# Side-chain changes in a nanobody against a bacterial ABC transporter ATP-binding protein

The target is the ATP-binding protein of a bacterial ABC transporter. The site includes the strand A84–V87, the loop around D64 and L66, and helical residues such as L102, L145 and V148.

Target sequence: MKAVPPASRKERSAVIQARDLGAGYGPRAVLAKLSFDLPWRRASVVLGPGGSGKSTLLRALVNDRLGDGADFWVRGQLTLPVSAQAVVPQGRPAESRTLGELLGPDARQTLESVWACAPAAAVRLDRLRERPVALLPEGLWRLALLTVAIANKAPLVLLDEPEVGLSGDGVRWLARRLLMLRAERTVVLVTQHLPLARMVADHVLLLDEGMLVDQAPPRHFFDEPELRRHTC

Starting nanobody: QVQLQESGGGLVQAGGSLRLSCAASGSLFSNNVMGWYRQAPGKQRELVAAIKSSGSTEYANSVKGRFTISRDNAANTVYLQMNSLKPEDTAVYYCNVRDLPPGGLYINYWGQGTQVTVSS

In silico complex, binder last:
């Protein structure tokens, strides 16, 4: 198990600091000047309509410039004091490997551990562990990728609309797991799903047309933020 | 799970050379990108060089012709040969591995960094 290697205790209190952060592709700016702090070991939720720049923000946060012949650019100041990040993407992967191959020889035990608070999810994914991830039912491939991200123990986990395609039970399993995860790691969740955001957010960023419109605790954005904090 | 161990940094006079290495322990997918970033005091971390598992490379303009990146796929180790060093190359150099499962999840790993100081 790896702890995040801090430079100092004061510097560790804000896991991600952005100042005048911009990003885009060639001549097109997608994110304007964004300034925010994301808290350590909390869930930050980025809300906004489609096309607001949420996925580009996630790309900028992981400082992903490798393979960037597609002219992606980032400007401004970004402090990123973590040793690893795991990204669960928006779209169905072309992943030919199975969940079992991605988790390794202890896949069943890993599934049971990750999904202890939602055993039905572990059972479903275990029965499918020998199918290619790309061929899993809609929504379940996202839970499979989330399982891999959690098993990797990265201190920062970023999720791009992980609720899309899940049944009501699936969203409940996801929410329970994210509530546990935010106590263990730093989570950044991009979503348009307000009930999910309300259940799991510790901090909210409102993004619209590439601009940070507001940032505040969840009570600022939701009438009844009195969601009970539960662990399994 | 994957841990990165950098080595090879130090103090060197201008015009000198250093070779950085970074070994990745643990399991990586076969399709990954290894690279080096650097961060000078008061500046943003910038890409120096990257190399895909295929051997394909990319370099920052400021280091082309002076730095050479290479890798040993069997050992999951990446190297940066830095020649003709200049004082402006002074920085902490960070190893980076992007473990790239095709079409989906990716995991970025960062080393703790190794100091390179080039004196005039």
């Amino acid at each position: 198990m790896k702890a995040v290697p801090p430079a100092s205790r004061k510097e560790r209190s804000a896991v991600i600091q952005a100042r005048d952060l911009g990003a885009g592709y060639g001549p097109r700016a997608v994110l304007a000047k964004l300034s925010f702090d994301l808290p350590w070991r909390r869930a930050s939720v980025v809300l906004g309509p489609g096309g607001s720049g949420k996925s580009t923000l996630l790309r900028a946060l992981v400082n992903d410039r490798l393979g960037d012949g597609a002219d992606f650019w980032v400007r401004g100041q970004l402090t990123l004091p973590v040793s690893a990040q795991a990204v669960v993407p928006q779209g169905r992967p072309a992943e030919s490997r199975t969940l079992g191959e991605l988790l390794g020889p202890d896949a069943r035990q890993t599934l049971e551990s990750v999904w202890a608070c939602a055993p039905a999810a572990a059972v479903r994914l275990d029965r499918l562990r020998e199918r290619p991830v790309a061929l899993l039912p809609e929504g379940l491939w996202r839970l499979a990728l989330l399982t891999v991200a959690i098993a990797n123990k990265a201190p920062l986990v970023l999720l791009d609309e992980p609720e899309v395609g899940l049944s009501g039970d699936g969203v409940r399993w996801l929410a329970r797991r994210l509530l546990m995860l935010r106590a263990e790691r730093t989570v950044v969740l991009v979503t348009q799903h307000l009930p999910l955001a309300r259940m799991v957010a510790d901090h909210v960023l409102l993004l619209d047309e590439g601009m940070l419109v507001d940032q505040a605790p969840p009570r600022h954005f939701f009438d009844e933020p009195e969601l009970r904090r539960h662990t399994c | 799970q994957v841990q990165l161990q950098e080595s090879g940094g130090g103090l060197v006079q201008a015009g000198g050379s250093l070779r950085l290495s970074c070994a990745a322990s643990g399991s990586l997918f076969s399709n990954n990108v290894m690279g080096w970033y650097r961060q000078a005091p008061g500046k943003q971390r910038e890409l120096v060089a990257a190399i895909k598992s295929s051997g394909s490379t990319e370099y920052a303009n400021s280091v082309k012709g002076r730095f050479t990146i290479s890798r040993d796929n069997a050992a999951n180790t990446v190297y940066l040969q830095m020649n003709s060093l200049k004082p402006e190359d002074t920085a902490v150099y960070y190893c980076n591995v992007r473990d790239l499962p095709p079409g989906g999840l990716y995991i970025n790993y960062w080393g703790q960094g190794t100091q390179v100081t080039v004196s005039s």

Numbering is sequential along each chain, not by an antibody scheme. All structures and outcomes are computed predictions, untested by experiment. Each variant is built on, and compared with, the best design so far.

## 1. G103L/Y106I

Both changes lie in the binder's CDR3. G103 grazes the target's G91–A94 loop, while Y106 rests against target V62 and V87 and forms a backbone hydrogen bond with V87. According to the structural model, G103L/Y106I decreases binding. The variant has no reliable pose, and the two changes cannot be judged separately.

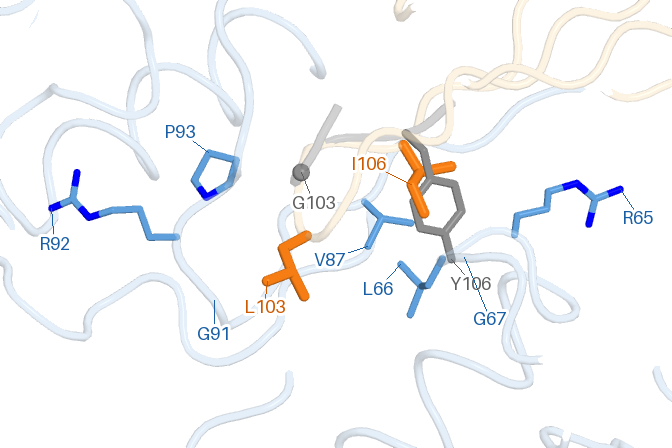
G103L/Y106I near target L66, V87 and G91–P93, with old side chains gray, new ones orange and target residues blue. Each close-up shows one of several predicted models, with close polar atoms joined by dashes; some don't hold up in repeat predictions, and the text doesn't count them.

## 2. Y106K

Lysine replaces the binder's tyrosine beside target V62 and V87. Following Y106K, the complex shows greatly impaired predicted binding. No dependable pose emerges, possibly because a flexible, charged chain covers the valines poorly.

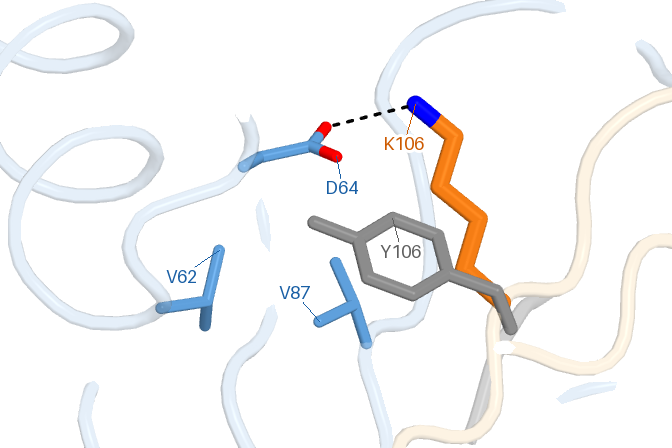
Y106K with target V62, D64 and V87.

## 3. Y106E

The same tyrosine, which lies against target V62 and V87, becomes glutamate. Predicted binding is much worse, and the binder's placement is uncertain. Both charges fare badly, suggesting that the lost ring matters more than the sign of the charge.

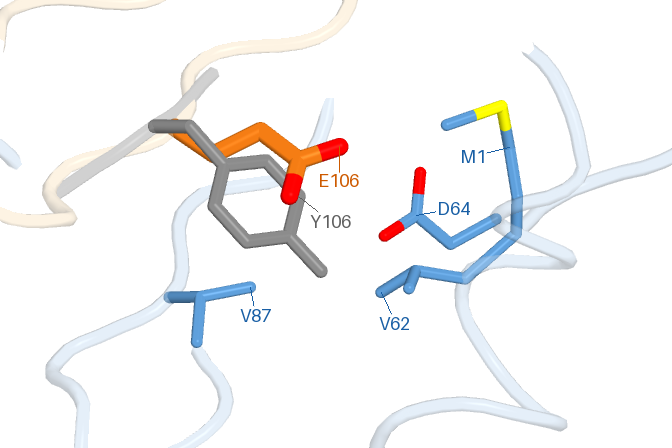
Y106E with target V62, D64 and V87.

## 4. Y106V

A small hydrophobic side chain takes the tyrosine's place next to target V62 and V87. Y106V strongly disfavors binding in the model, again leaving no trustworthy pose. Hydrophobicity alone seems insufficient, and the position probably needs a large or aromatic side chain.

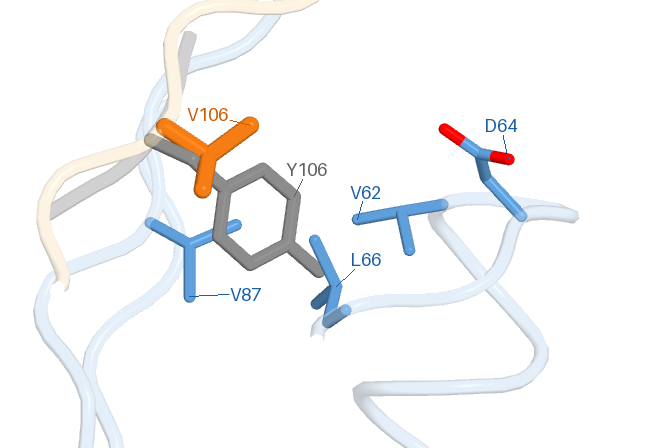
Y106V with target V62, D64, L66 and V87.

## 5. L105F

The binder's L105, in CDR3, sits in a hydrophobic patch formed by target V87, V88, L145 and V148. According to the model, L105F leaves binding essentially unaffected. Phenylalanine keeps these contacts and also reaches P89, so the patch appears to accept either side chain. Leucine is retained.

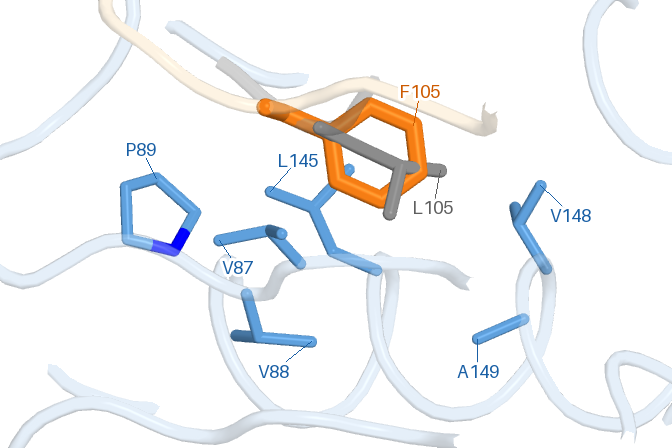
L105F with target V87–P89, L145, V148 and A149.

## 6. R98Y

R98, in the binder's CDR3, forms a salt bridge with target D64 and leans on L66. With R98Y, the complex shows impaired predicted binding. The pose is unresolved, but tyrosine cannot form the salt bridge, which may contribute.

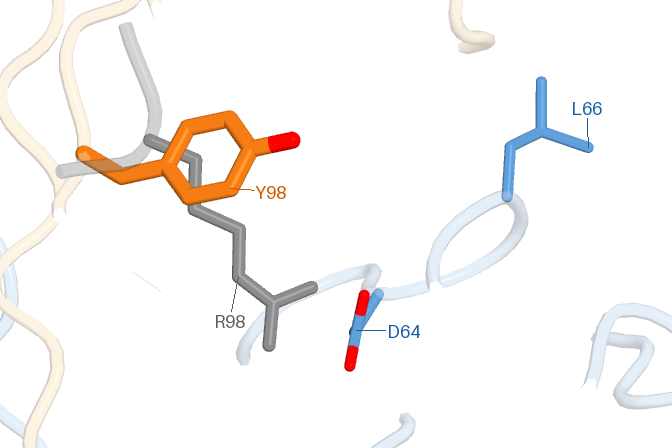
R98Y with target D64 and L66.

## 7. F29G/I107P

The binder's F29, in CDR1, touches target L102, and its I107, in CDR3, lies against target A86 and N152. The predicted effect of F29G/I107P is a severe weakening, with no credible pose. Glycine removes a hydrophobic ring, and proline may distort the CDR3 backbone where it pairs with the target strand. Either change could be responsible.

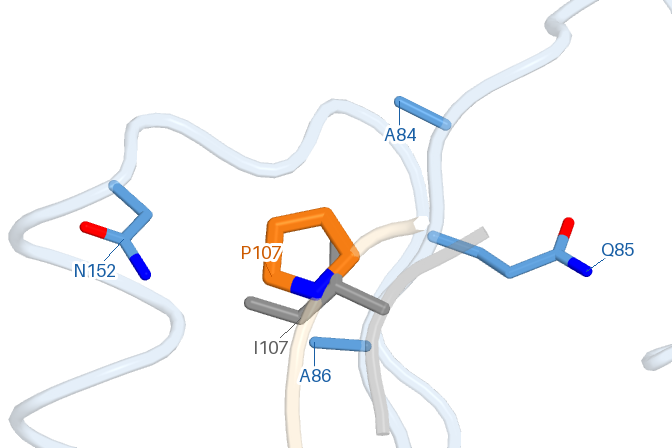
I107P with target A84–A86 and N152.

## 8. N108I

The binder's N108, in CDR3, hydrogen-bonds to target Q85, both backbone to backbone and through its side chain. N108I favors binding in the model and is carried forward.

Isoleucine keeps the backbone bond and rests against D64 and Q85. The binder's framework residues Y37 and W110 gain hydrogen bonds to the target's D64 backbone and N63, respectively. A β-branched residue suits an extended strand and may steady this pairing, outweighing the lost polar contact.

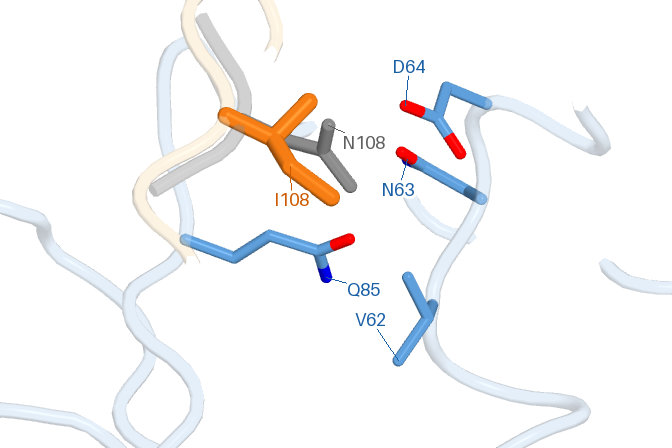
N108I with target V62–D64 and Q85.

## 9. L100D

L100, in the binder's CDR3, makes no lasting contact with the target. According to the structural model, L100D increases binding, and it joins N108I in the best design so far.

The aspartate has no stable partner either, but the pose shifts. The binder's framework residues G42 and Q44 reach target Q77 and G76, while its F29 loses close contact with target R97 and L102. Direct contacts at position 100 do not explain the gain.

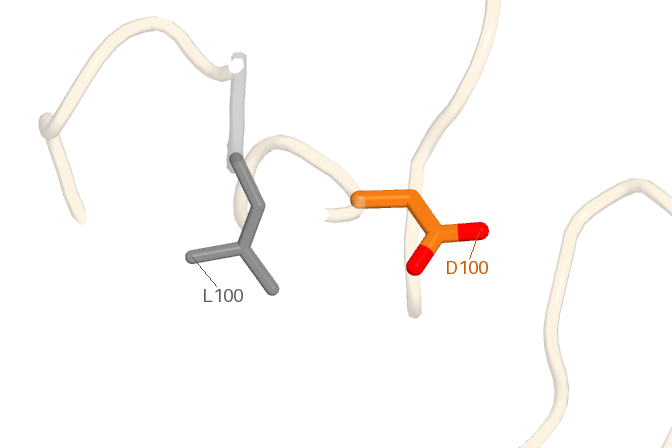
L100D, with no target residue close enough to be drawn.

## 10. P102W/G103Y

In the binder's CDR3, P102 brushes target A94, and G103 now forms a backbone hydrogen bond with that residue. Following P102W/G103Y, the complex shows poorer predicted binding.

The new rings only skim the target's P93–E95 stretch. The backbone bond disappears, and the binder's Y106 loses contact with target P93 and L145. Bulky residues may disturb this proline–glycine turn, although neither change is isolated.

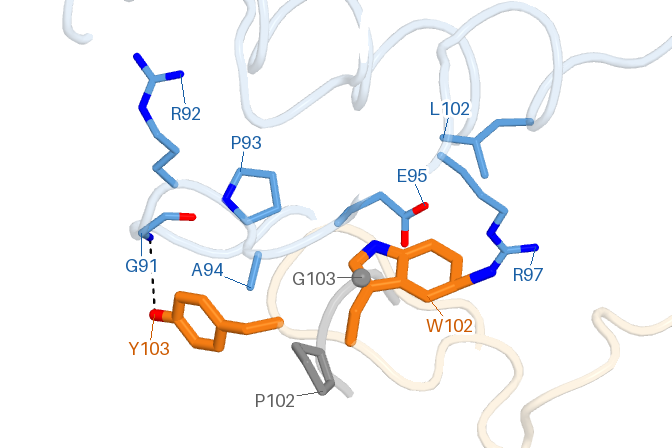
P102W/G103Y near target G91–E95 and R97, with the old binder laid onto the new pose.

## 11. F29Q/P101Y

The binder's F29 now only grazes target R97, and P101, in CDR3, has no consistent contact. Predicted binding improves with F29Q/P101Y, and both changes are kept.

Q29 lies loosely near target R97 and E101, whereas Y101 settles against target L102 and V148. The pose shifts: the binder's D100 backbone bonds to target R97 and its P102 meets E95 and R97, while its D99 loses a salt bridge to R97 and a like-charge approach to E95. The new hydrophobic contact is a plausible cause, but the gain belongs to the pair.

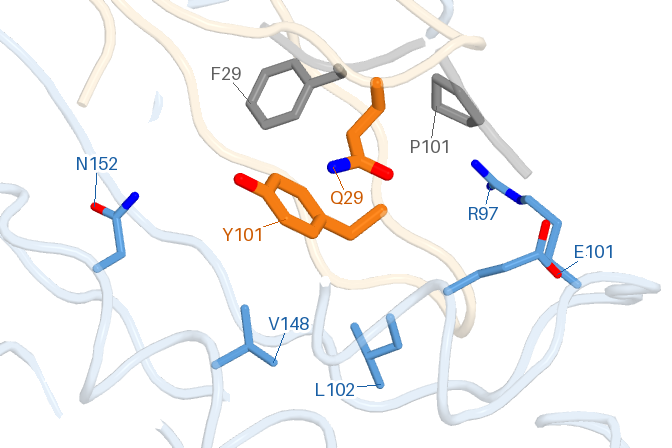
F29Q/P101Y with target R97, E101, L102, V148 and N152, the old binder laid onto the new pose.

## 12. Y101L

Leucine replaces the binder's Y101, which spans target L102 and V148. Y101L strongly disfavors binding in the model. Leucine makes only glancing contact with V148, and the backbone hydrogen bonds from binder D100 to target R97 and from binder G103 to target W141 are lost. The larger ring probably both covers the patch and holds the neighboring loop in place.

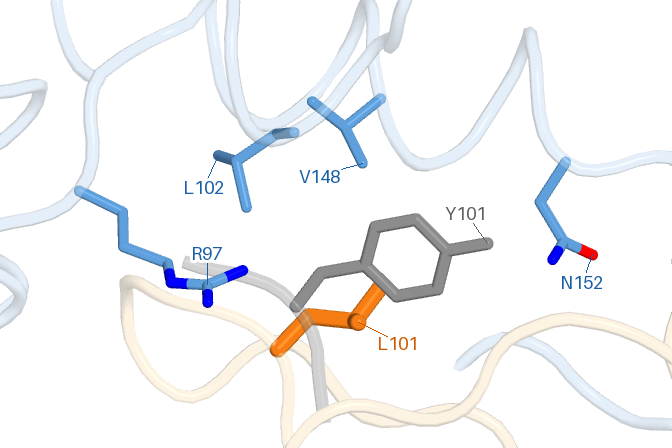
Y101L with target R97, L102, V148 and N152.

## 13. Y106W

The binder's Y106 still lies against target V87 and bonds to its backbone. According to the model, Y106W leaves binding about the same. Tryptophan preserves the backbone bond and leans on V62 instead. It is the only tolerated replacement tried here, consistent with a need for a large aromatic ring. Tyrosine is retained.

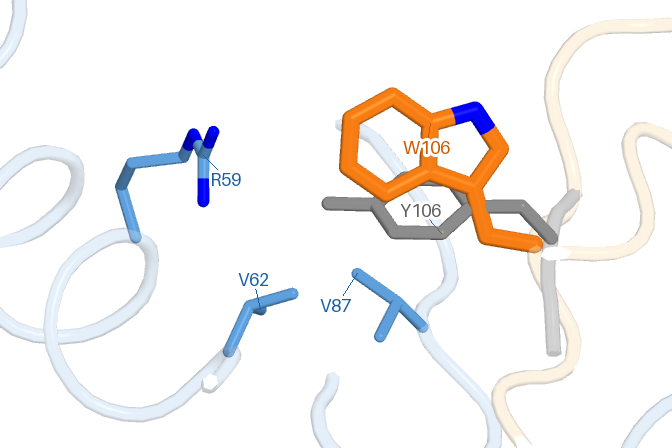
Y106W with target R59, V62 and V87.

## 14. R98S/Y101D

The binder's R98 now contacts target L66 without the earlier salt bridge, and its Y101 covers target L102 and V148. Following R98S/Y101D, the complex shows sharply impaired predicted binding.

The pose shifts, S98 has no steady partner, and D101 merely brushes target E95 and R97. The binder's V33 also loses contact with L66. Removing the ring at 101 fits the Y101L result, but R98S may contribute too.

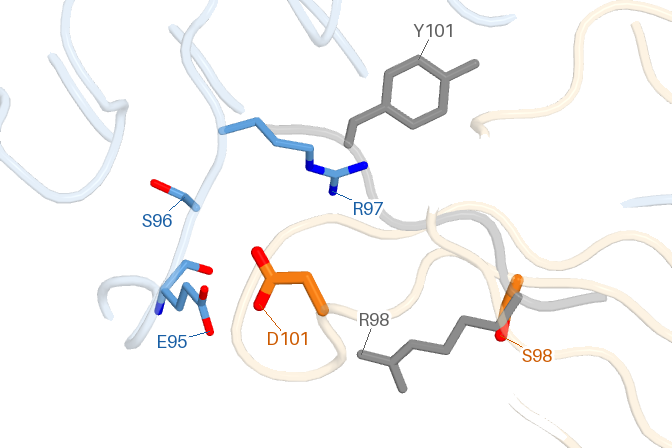
R98S/Y101D with target E95–R97, the old binder laid onto the new pose.

## The final design and what the target wants

The best design overall is variant 11, carrying F29Q/L100D/P101Y/N108I. Its modelled interface is confident, and it is predicted to bind far better than the starting nanobody.

Final sequence: QVQLQESGGGLVQAGGSLRLSCAASGSLQSNNVMGWYRQAPGKQRELVAAIKSSGSTEYANSVKGRFTISRDNAANTVYLQMNSLKPEDTAVYYCNVRDDYPGGLYIIYWGQGTQVTVSS

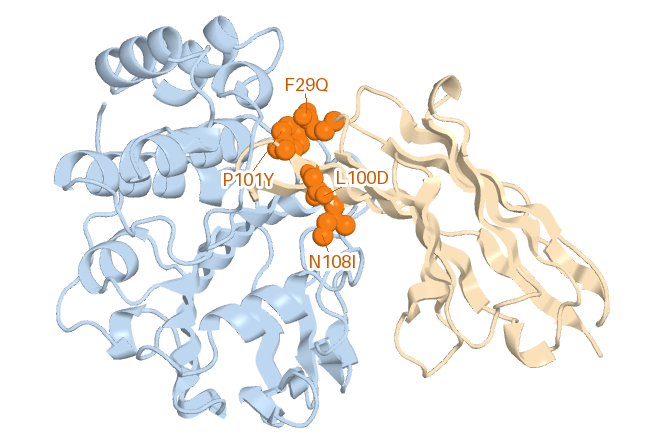
The final complex, with the target pale blue, the binder pale orange and side chains that differ from the start as orange spheres.

The predictions favor a CDR3 that runs along the target's S83–V87 stretch, with backbone hydrogen bonds from binder positions 106, 108 and 110. They favor leucine or phenylalanine at 105, tyrosine or tryptophan at 106, isoleucine at 108, and tyrosine at 101 to cover target L102 and V148. Arginine at 98, alongside V33 and Y37, meets target L66 and is best kept. Aspartate is preferred to leucine at 100, for reasons that remain unclear.

The predictions argue against charged or small residues at 106, leucine at 101 and tyrosine at 98. Bulky rings at 102 and 103, proline at 107, and aspartate at 101 also warrant caution, although each was tested only in combination with another change.